# Side-chain substitutions in a minibinder against YqfC

Target, sporulation protein YqfC from Evtepia (possibly a single domain of it): MEKNPRKESLLEKTAHTFDLPADAVAGLPRVELLGDRELRMENHKGILAYGREEIHVSGGRLIVRITGTELELRAMNAGELLITGHICTVELT

Starting minibinder, 91 residues: SLLPMTEEEAEELREKLLEIKKMDFATVEEAIKEILKLMNEYTKKYDFIVFFDIDLEKNTIIVEVDILMVDGSIIIVKVLFKIKGLEELLQ

Co-folded model of the target and the binder:
């Protein structure tokens, strides 16, 4: 059995989202940016399109469209995902 | 809520990933879309996390799934995908 510190960090951040008001996050996605290098999304409903310059993520009633260069999906679980790269736009549709 | 997996369920997920590995894809993008169909299905029910390591020079994807098991342990399933590409498929 192997542990990956980066993978454990994502799980730790998932646990910390318990501090958010339940009614504010219920049924709504949360998108967090760390500058233009990382995007984290909570309460996602899956990835709809994937490419190195464009990724679409379902948030249920909306779609988060991410554009940039060298985009990579690094990790995901039931409610959270991490995308890295050079992020140019984040669009809500 | 999300469930841990039995050994039988984890083996079944591994087998499904290996079935996808036998498929031919024109692009890494198409392969990831197929893998994500399976991951989206499993994330609705089970407590696990998937990691992707994509190498466009080698045209490979390493998928690692860290799975919470019913005994409380975490096991790691790794599958390497080699993508042939469109040119190779059209031959």
């Amino acid at each position: 059995m192997e542990k990956n510190p980066r993978k454990e960090s994502l799980l730790e951040k998932t646990a910390h989202t318990f501090d958010l008001p339940a009614d504010a996050v219920a049924g709504l996605p949360r998108v967090e940016l760390l500058g233009d290098r990382e995007l984290r999304m909570e309460n996602h409903k899956g990835i709809l399109a994937y490419g190195r310059e464009e990724i679409h993520v379902s948030g249920g009633r909306l779609i988060v469209r991410i554009t940039g260069t060298e985009l990579e999906l690094r990790a995901m679980n039931a409610g959270e995902l991490l995308i890295t790269g050079h992020i140019c736009t984040v669009e809500l549709t | 809520s999300l469930l841990p997996m039995t050994e039988e369920e984890a083996e079944e997920l591994r087998e499904k990933l290996l079935e996808i590995k036998k498929m031919d894809f024109a692009t890494v993008e198409e392969a990831i879309k197929e893998i994500l169909k399976l991951m989206n299905e499993y994330t609705k029910k089970y407590d696990f996390i998937v990691f992707f390591d994509i190498d466009l020079e080698k045209n490979t994807i390493i998928v690692e799934v860290d799975i919470l098991m019913v005994d409380g342990s975490i096991i790691i399933v790794k599958v390497l995908f080699k993508i042939k590409g469109l040119e190779e498929l059209l031959q």

The site centred on two stretches of the target, I47 to R52 and L73 to A78, each part strand and part loop. Binder strand 1 paired with the second stretch, through backbone hydrogen bonds from V50 to target M76 and from F52 to target R74. Binder helix 2 lay across both stretches, while strand 3 reached the target's N-terminal segment.

All structures and outcomes here were computed predictions, and none was measured in an experiment. Each step made one substitution in the template, meaning the best design up to that point.

## The strands near the target's N-terminus

There was reason to expect that S73->W made binding neither stronger nor weaker. On binder strand 3, serine had only grazed target M1, whereas tryptophan rested against target K3 and N4. Other contacts appeared too, including a salt bridge from binder D47 to target R6. The extra contacts brought no evident benefit, and the starting design remained the template.

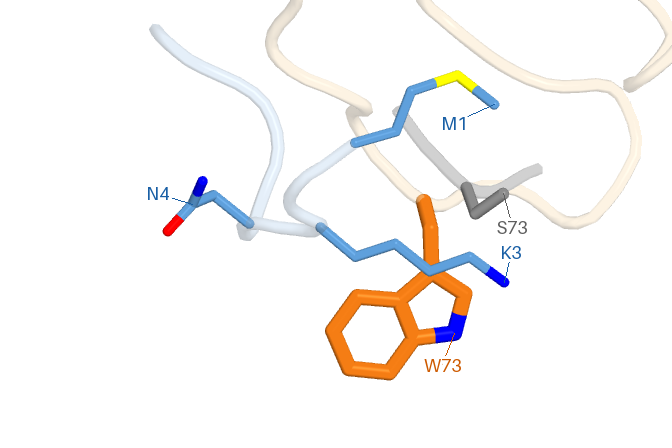
S73->W beside target M1, K3 and N4, with the old side chain in gray, the new one in orange and target residues in blue. These views use one predicted model apiece and draw its polar contacts as dashes; some don't hold up in repeat predictions, and the text doesn't count them.

The next change was F51->W, and the binder's predicted hold was neither tighter nor looser. Phenylalanine on strand 1 had touched target K7 and A75, and tryptophan kept only A75, while binder K33 gained contact with target Y50. Either aromatic ring seemed acceptable, and F51 stayed.

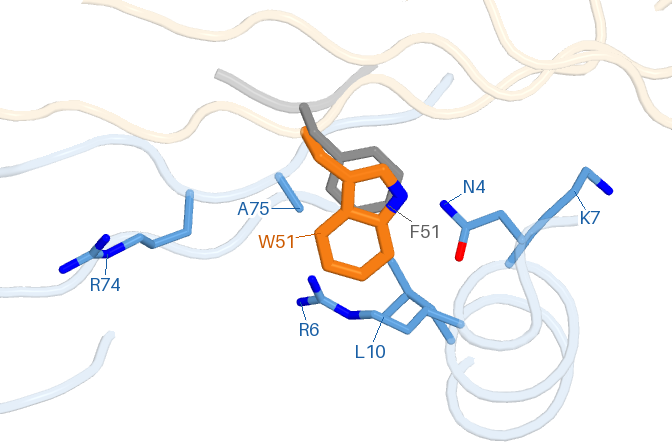
F51->W among target residues including K7, R74 and A75.

## Helix 2 and the neighbouring strand

Here E29->D raised predicted binding. Glutamate on helix 2 had leaned against target Y50 and G51. Aspartate, with the same charge and one methylene fewer, formed a hydrogen bond to the backbone of target R52 and a salt bridge with its side chain. The binder shifted, and its K33 met target Y50. The shorter reach probably placed the carboxylate better for polar contacts, and D29 entered the template.

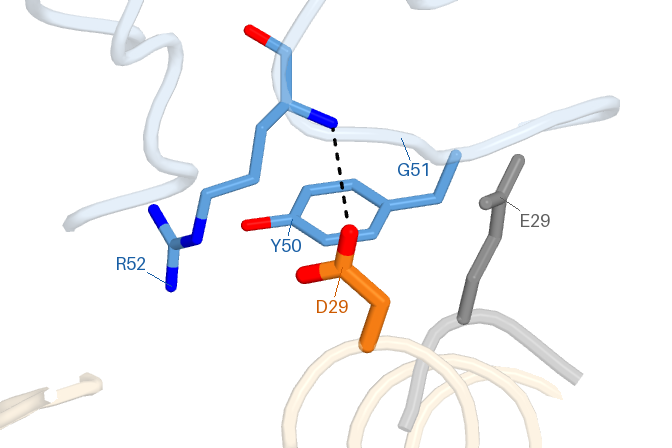
E29->D beside target Y50, G51 and R52.

For F48->I, the affinity prediction was an improvement over the template. Neither side chain did much directly: phenylalanine on strand 1 had brushed target M76, N77 and A78, and isoleucine brushed the first two. Elsewhere, binder F52 gained packing against target M76, while binder T43 lost target A78 and binder I49 lost target N77. The smaller, beta-branched residue suits a strand and may have helped this one settle. I48 was carried forward.

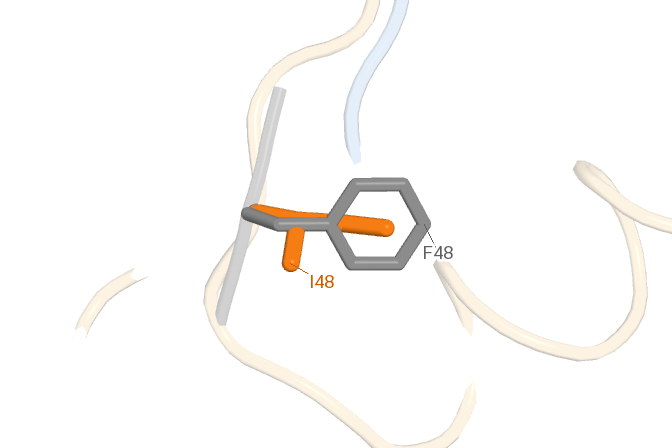
F48->I, with the old binder laid onto the new pose and no target residue close enough to be drawn.

Swapped into the template, T43->K severely impaired predicted binding. Threonine on helix 2 had sat against target N77. With lysine, the binder could not be placed reliably, so there were no new contacts to interpret. A long, charged chain may simply not have fitted there, and T43 was retained.

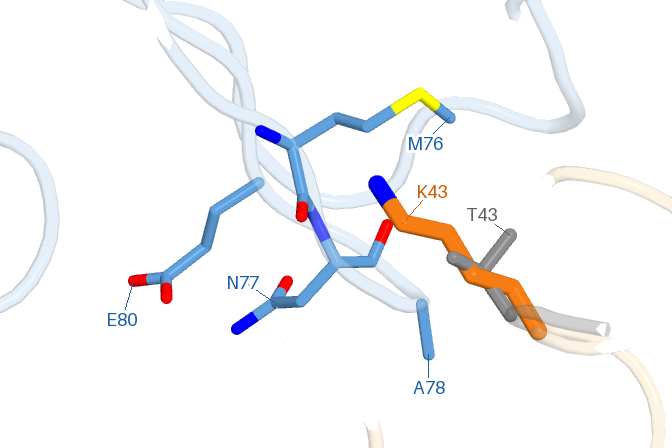
T43->K laid onto the earlier design's pose, near target M76, N77, A78 and E80.

## Strand 1 and its flanking loops

What L56->Y did to modelled binding, relative to the template, was improve it. This loop leucine had contacted target R52, and tyrosine kept that contact while also reaching target E72. An aromatic ring with a polar tip plausibly suited these charged neighbours better. The salt bridge from binder D29 to target R52 disappeared, suggesting that it was dispensable. Y56 joined the template.

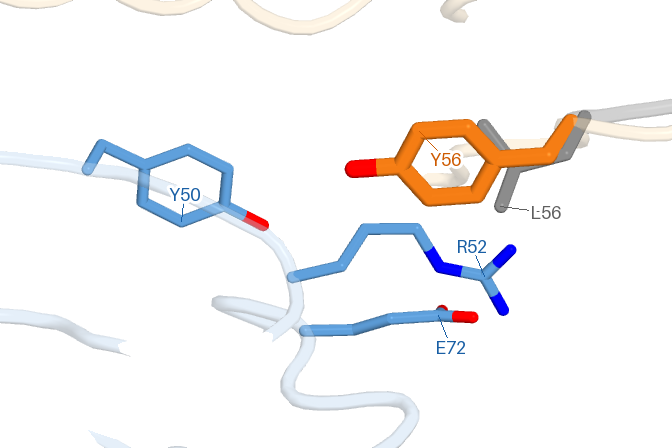
L56->Y beside target Y50, R52 and E72.

There was reason to expect weaker binding from D47->L. The loop aspartate had made glancing contact with target L10, and leucine found no lasting partner. Those contacts explained little, though aspartate often supports turns and tolerates solvent better than leucine. The substitution was dropped.

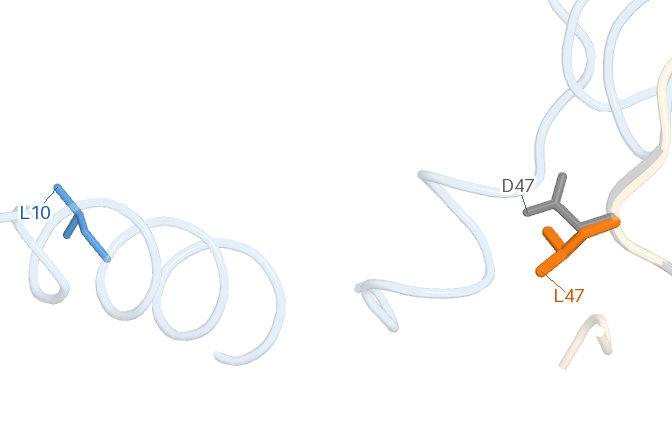
D47->L with target L10.

With I54->R, the computed hold on the target became looser. Isoleucine on strand 1 had lightly touched target Y50, E72 and L73. Arginine lay against E72 and hydrogen-bonded to Y50 and the L73 backbone. However, binder D29 traded its hydrogen bond to the target R52 backbone for simple packing, and binder F52 stopped packing against target R74. The new bonds apparently did not repay those losses, so I54 stayed.

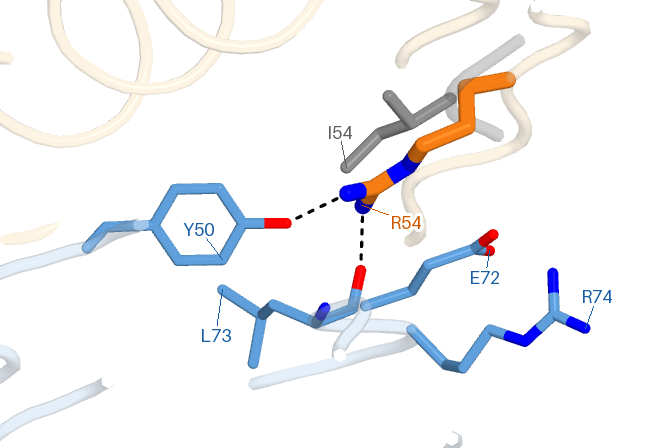
I54->R among target Y50, E72, L73 and R74.

## Helix 2 and strand 3

Here D29->W lowered predicted binding sharply. Aspartate had touched target G51 and bonded to the R52 backbone. Tryptophan covered target Y50 and G51 but lacked that hydrogen bond, and binder K33 lost contact with target Y50. Taken with the glutamate result, this suggested that the position rewarded a short, well-placed acceptor more than bulk. D29 was kept.

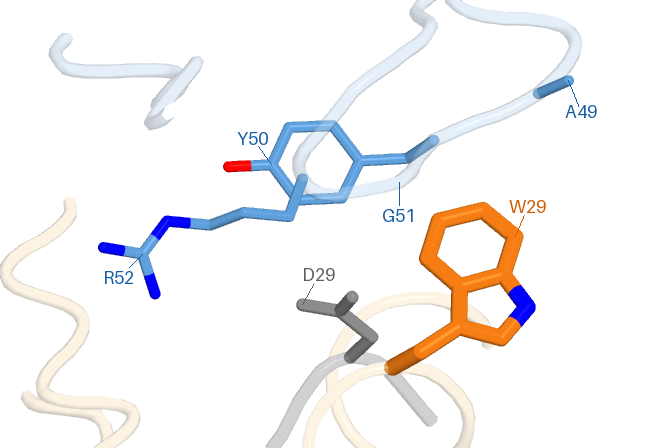
D29->W beside target A49, Y50, G51 and R52.

The affinity prediction for I74->W showed no real departure from the template. Neither residue at this strand 3 position held a steady contact with the target, so the larger ring presumably had little to act on. The template kept I74.

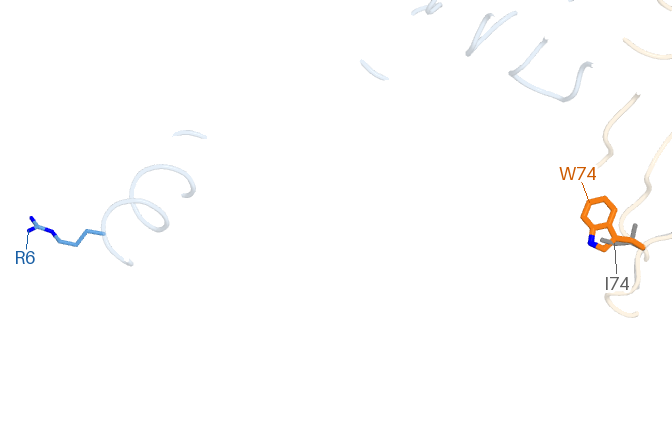
I74->W with target R6.

Placed in the template, T43->G greatly impaired modelled binding. Threonine had nestled against target M76 and N77, whereas glycine only skimmed target A78, and the binder moved. Glycine removes side-chain packing and tends to destabilize helices. Since lysine had also fared badly, the position appeared to need a compact side chain, and T43 remained.

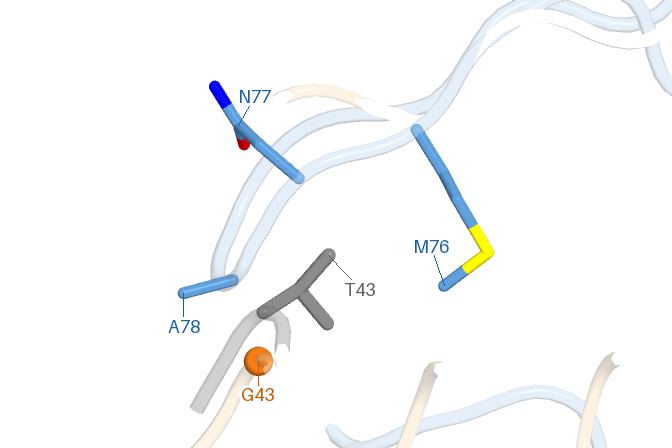
T43->G beside target M76, N77 and A78.

What K33->N did to predicted binding was improve it. Lysine on helix 2 had rested on target Y50, and asparagine preserved that contact while adding a hydrogen bond to the Y50 backbone. Binder I74 also picked up target N4. As at position 29, a short polar group seemed well matched to the target's accessible main chain. N33 became part of the template.

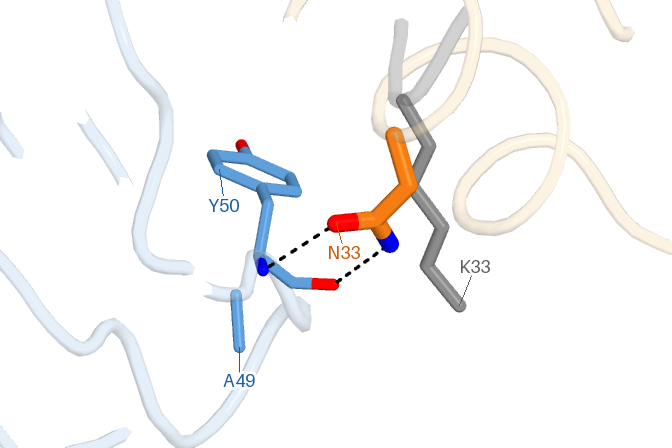
K33->N beside target A49 and Y50.

There was reason to expect about the same binding after K78->H. On strand 3, neither lysine nor histidine engaged the target consistently. The pose shifted and binder I74 lost target N4, with no apparent cost. The template was unchanged.

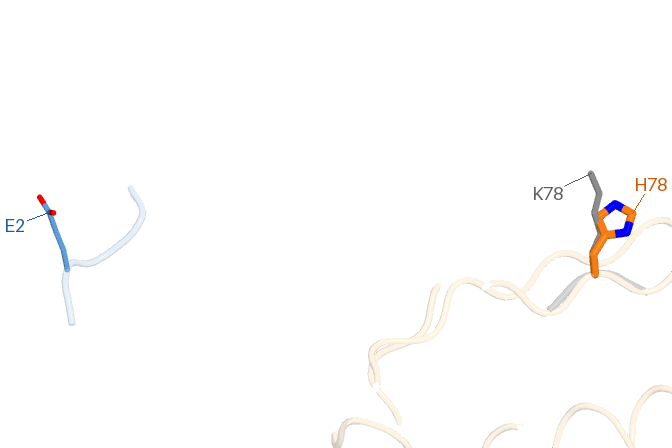
K78->H with target E2.

Another change at that position, K78->N, left the predicted hold neither tighter nor looser. Asparagine also found no stable partner, the pose again moved, and binder I74 again lost target N4. That contact therefore seemed to matter little, and K78 stayed.

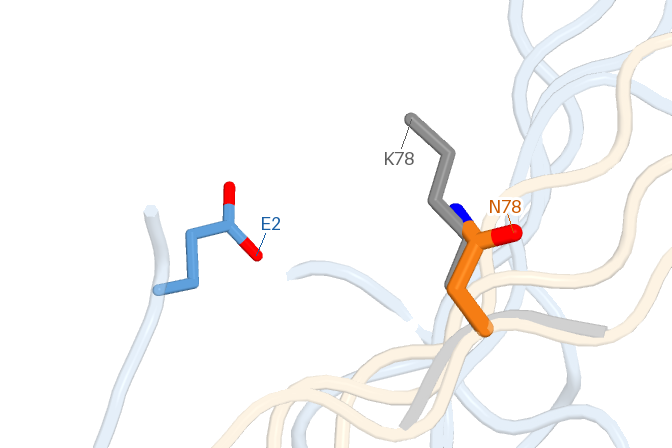
K78->N with target E2.

## Where helix 2 leads into strand 1

Here K44->S kept computed binding steady. The helix 2 lysine had scarcely reached target K45, and serine made no persistent contact. Binder T43 gained target M76, while binder I74 lost target N4. Removing a positive charge near another might have relieved repulsion, but no benefit showed, and K44 was retained.

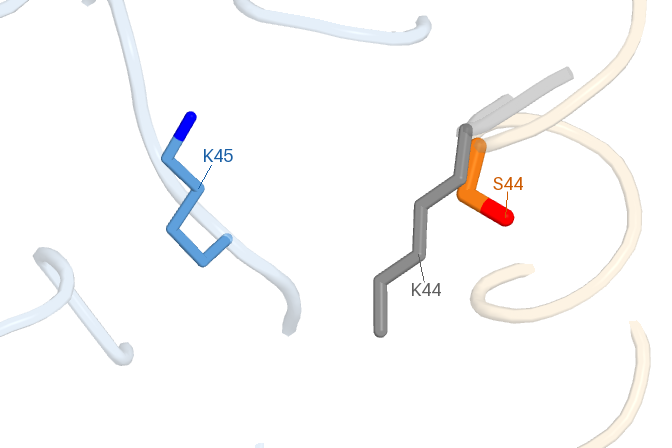
K44->S with target K45.

For I49->L, predicted affinity was level with the template. Isoleucine on strand 1 had brushed target M76 and N77, and leucine added only a faint touch on target R6. The two isomers seemed interchangeable in so loose a contact, and I49 stayed.

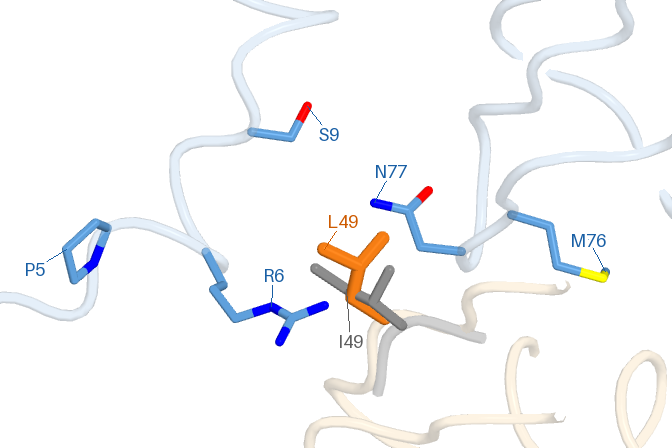
I49->L among target P5, R6, S9, M76 and N77.

Swapped into the template, I48->Y heavily impaired predicted binding. Isoleucine had only grazed target M76 and N77, whereas tyrosine pressed against N77 and the pose shifted. Binder L36, T43 and I49 gained target M76, A78 and N77 respectively, but binder T43 lost N77, and binder F52 lost its packing on target R74 and M76. Both phenylalanine and tyrosine thus ranked below isoleucine, perhaps because a ring here disturbed the seating of strand 1. I48 was kept.

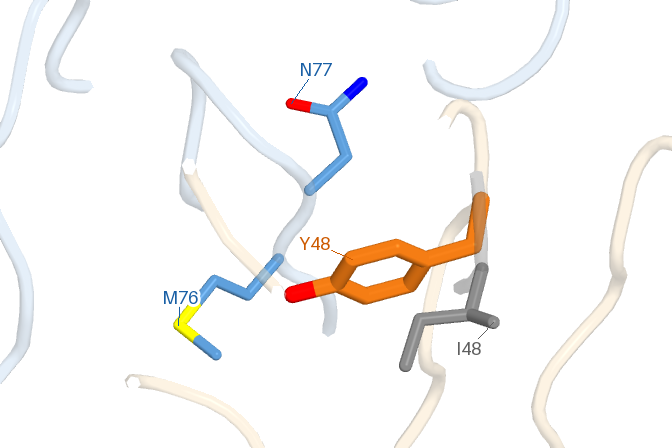
I48->Y beside target M76 and N77.

## The interface as a whole

The best design overall carried E29->D/K33->N/F48->I/L56->Y. It was predicted to bind far better than the start, and its interface was modelled with confidence.

Its sequence: SLLPMTEEEAEELREKLLEIKKMDFATVDEAINEILKLMNEYTKKYDIIVFFDIDYEKNTIIVEVDILMVDGSIIIVKVLFKIKGLEELLQ

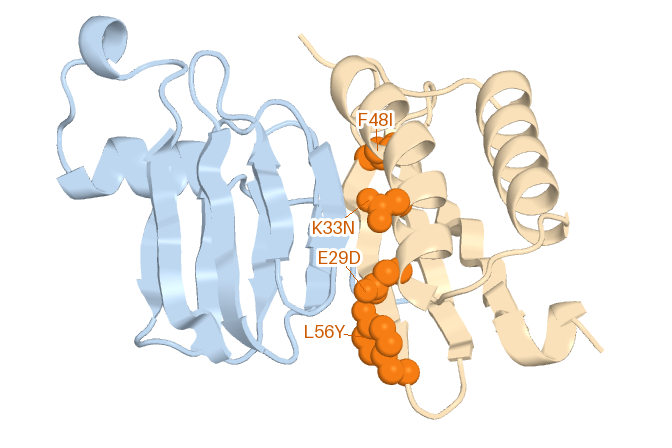
The whole final complex, with the target in pale blue, the binder in pale orange and the side chains that differ from the start as orange spheres.

The predictions favored a binder that kept strand 1 paired with the target, with V50 and F52 bonded to the backbone of target M76 and R74, and the F52 ring packed across target L73, R74 and M76. On helix 2, binder I32 and L36 supplied hydrophobic contact around target Y50 and I47, and binder N40 bonded to the target I47 backbone. None of these binder positions was varied, so their importance was inferred from the structures alone.

Among the binder positions tested, the predictions favored short polar side chains at 29 and 33 that could bond to the backbone of target R52 and Y50. They also favored compact threonine at 43 against target N77, isoleucine over an aromatic ring at 48, and tyrosine at 56 beside target R52. They disfavored tryptophan at 29, lysine or glycine at 43, leucine at 47 and arginine at 54, while the substitutions on strand 3 made little difference. Above all, they argued against adding contacts at the expense of binder D29's hydrogen bond to the target backbone or the packing of binder T43 and F52.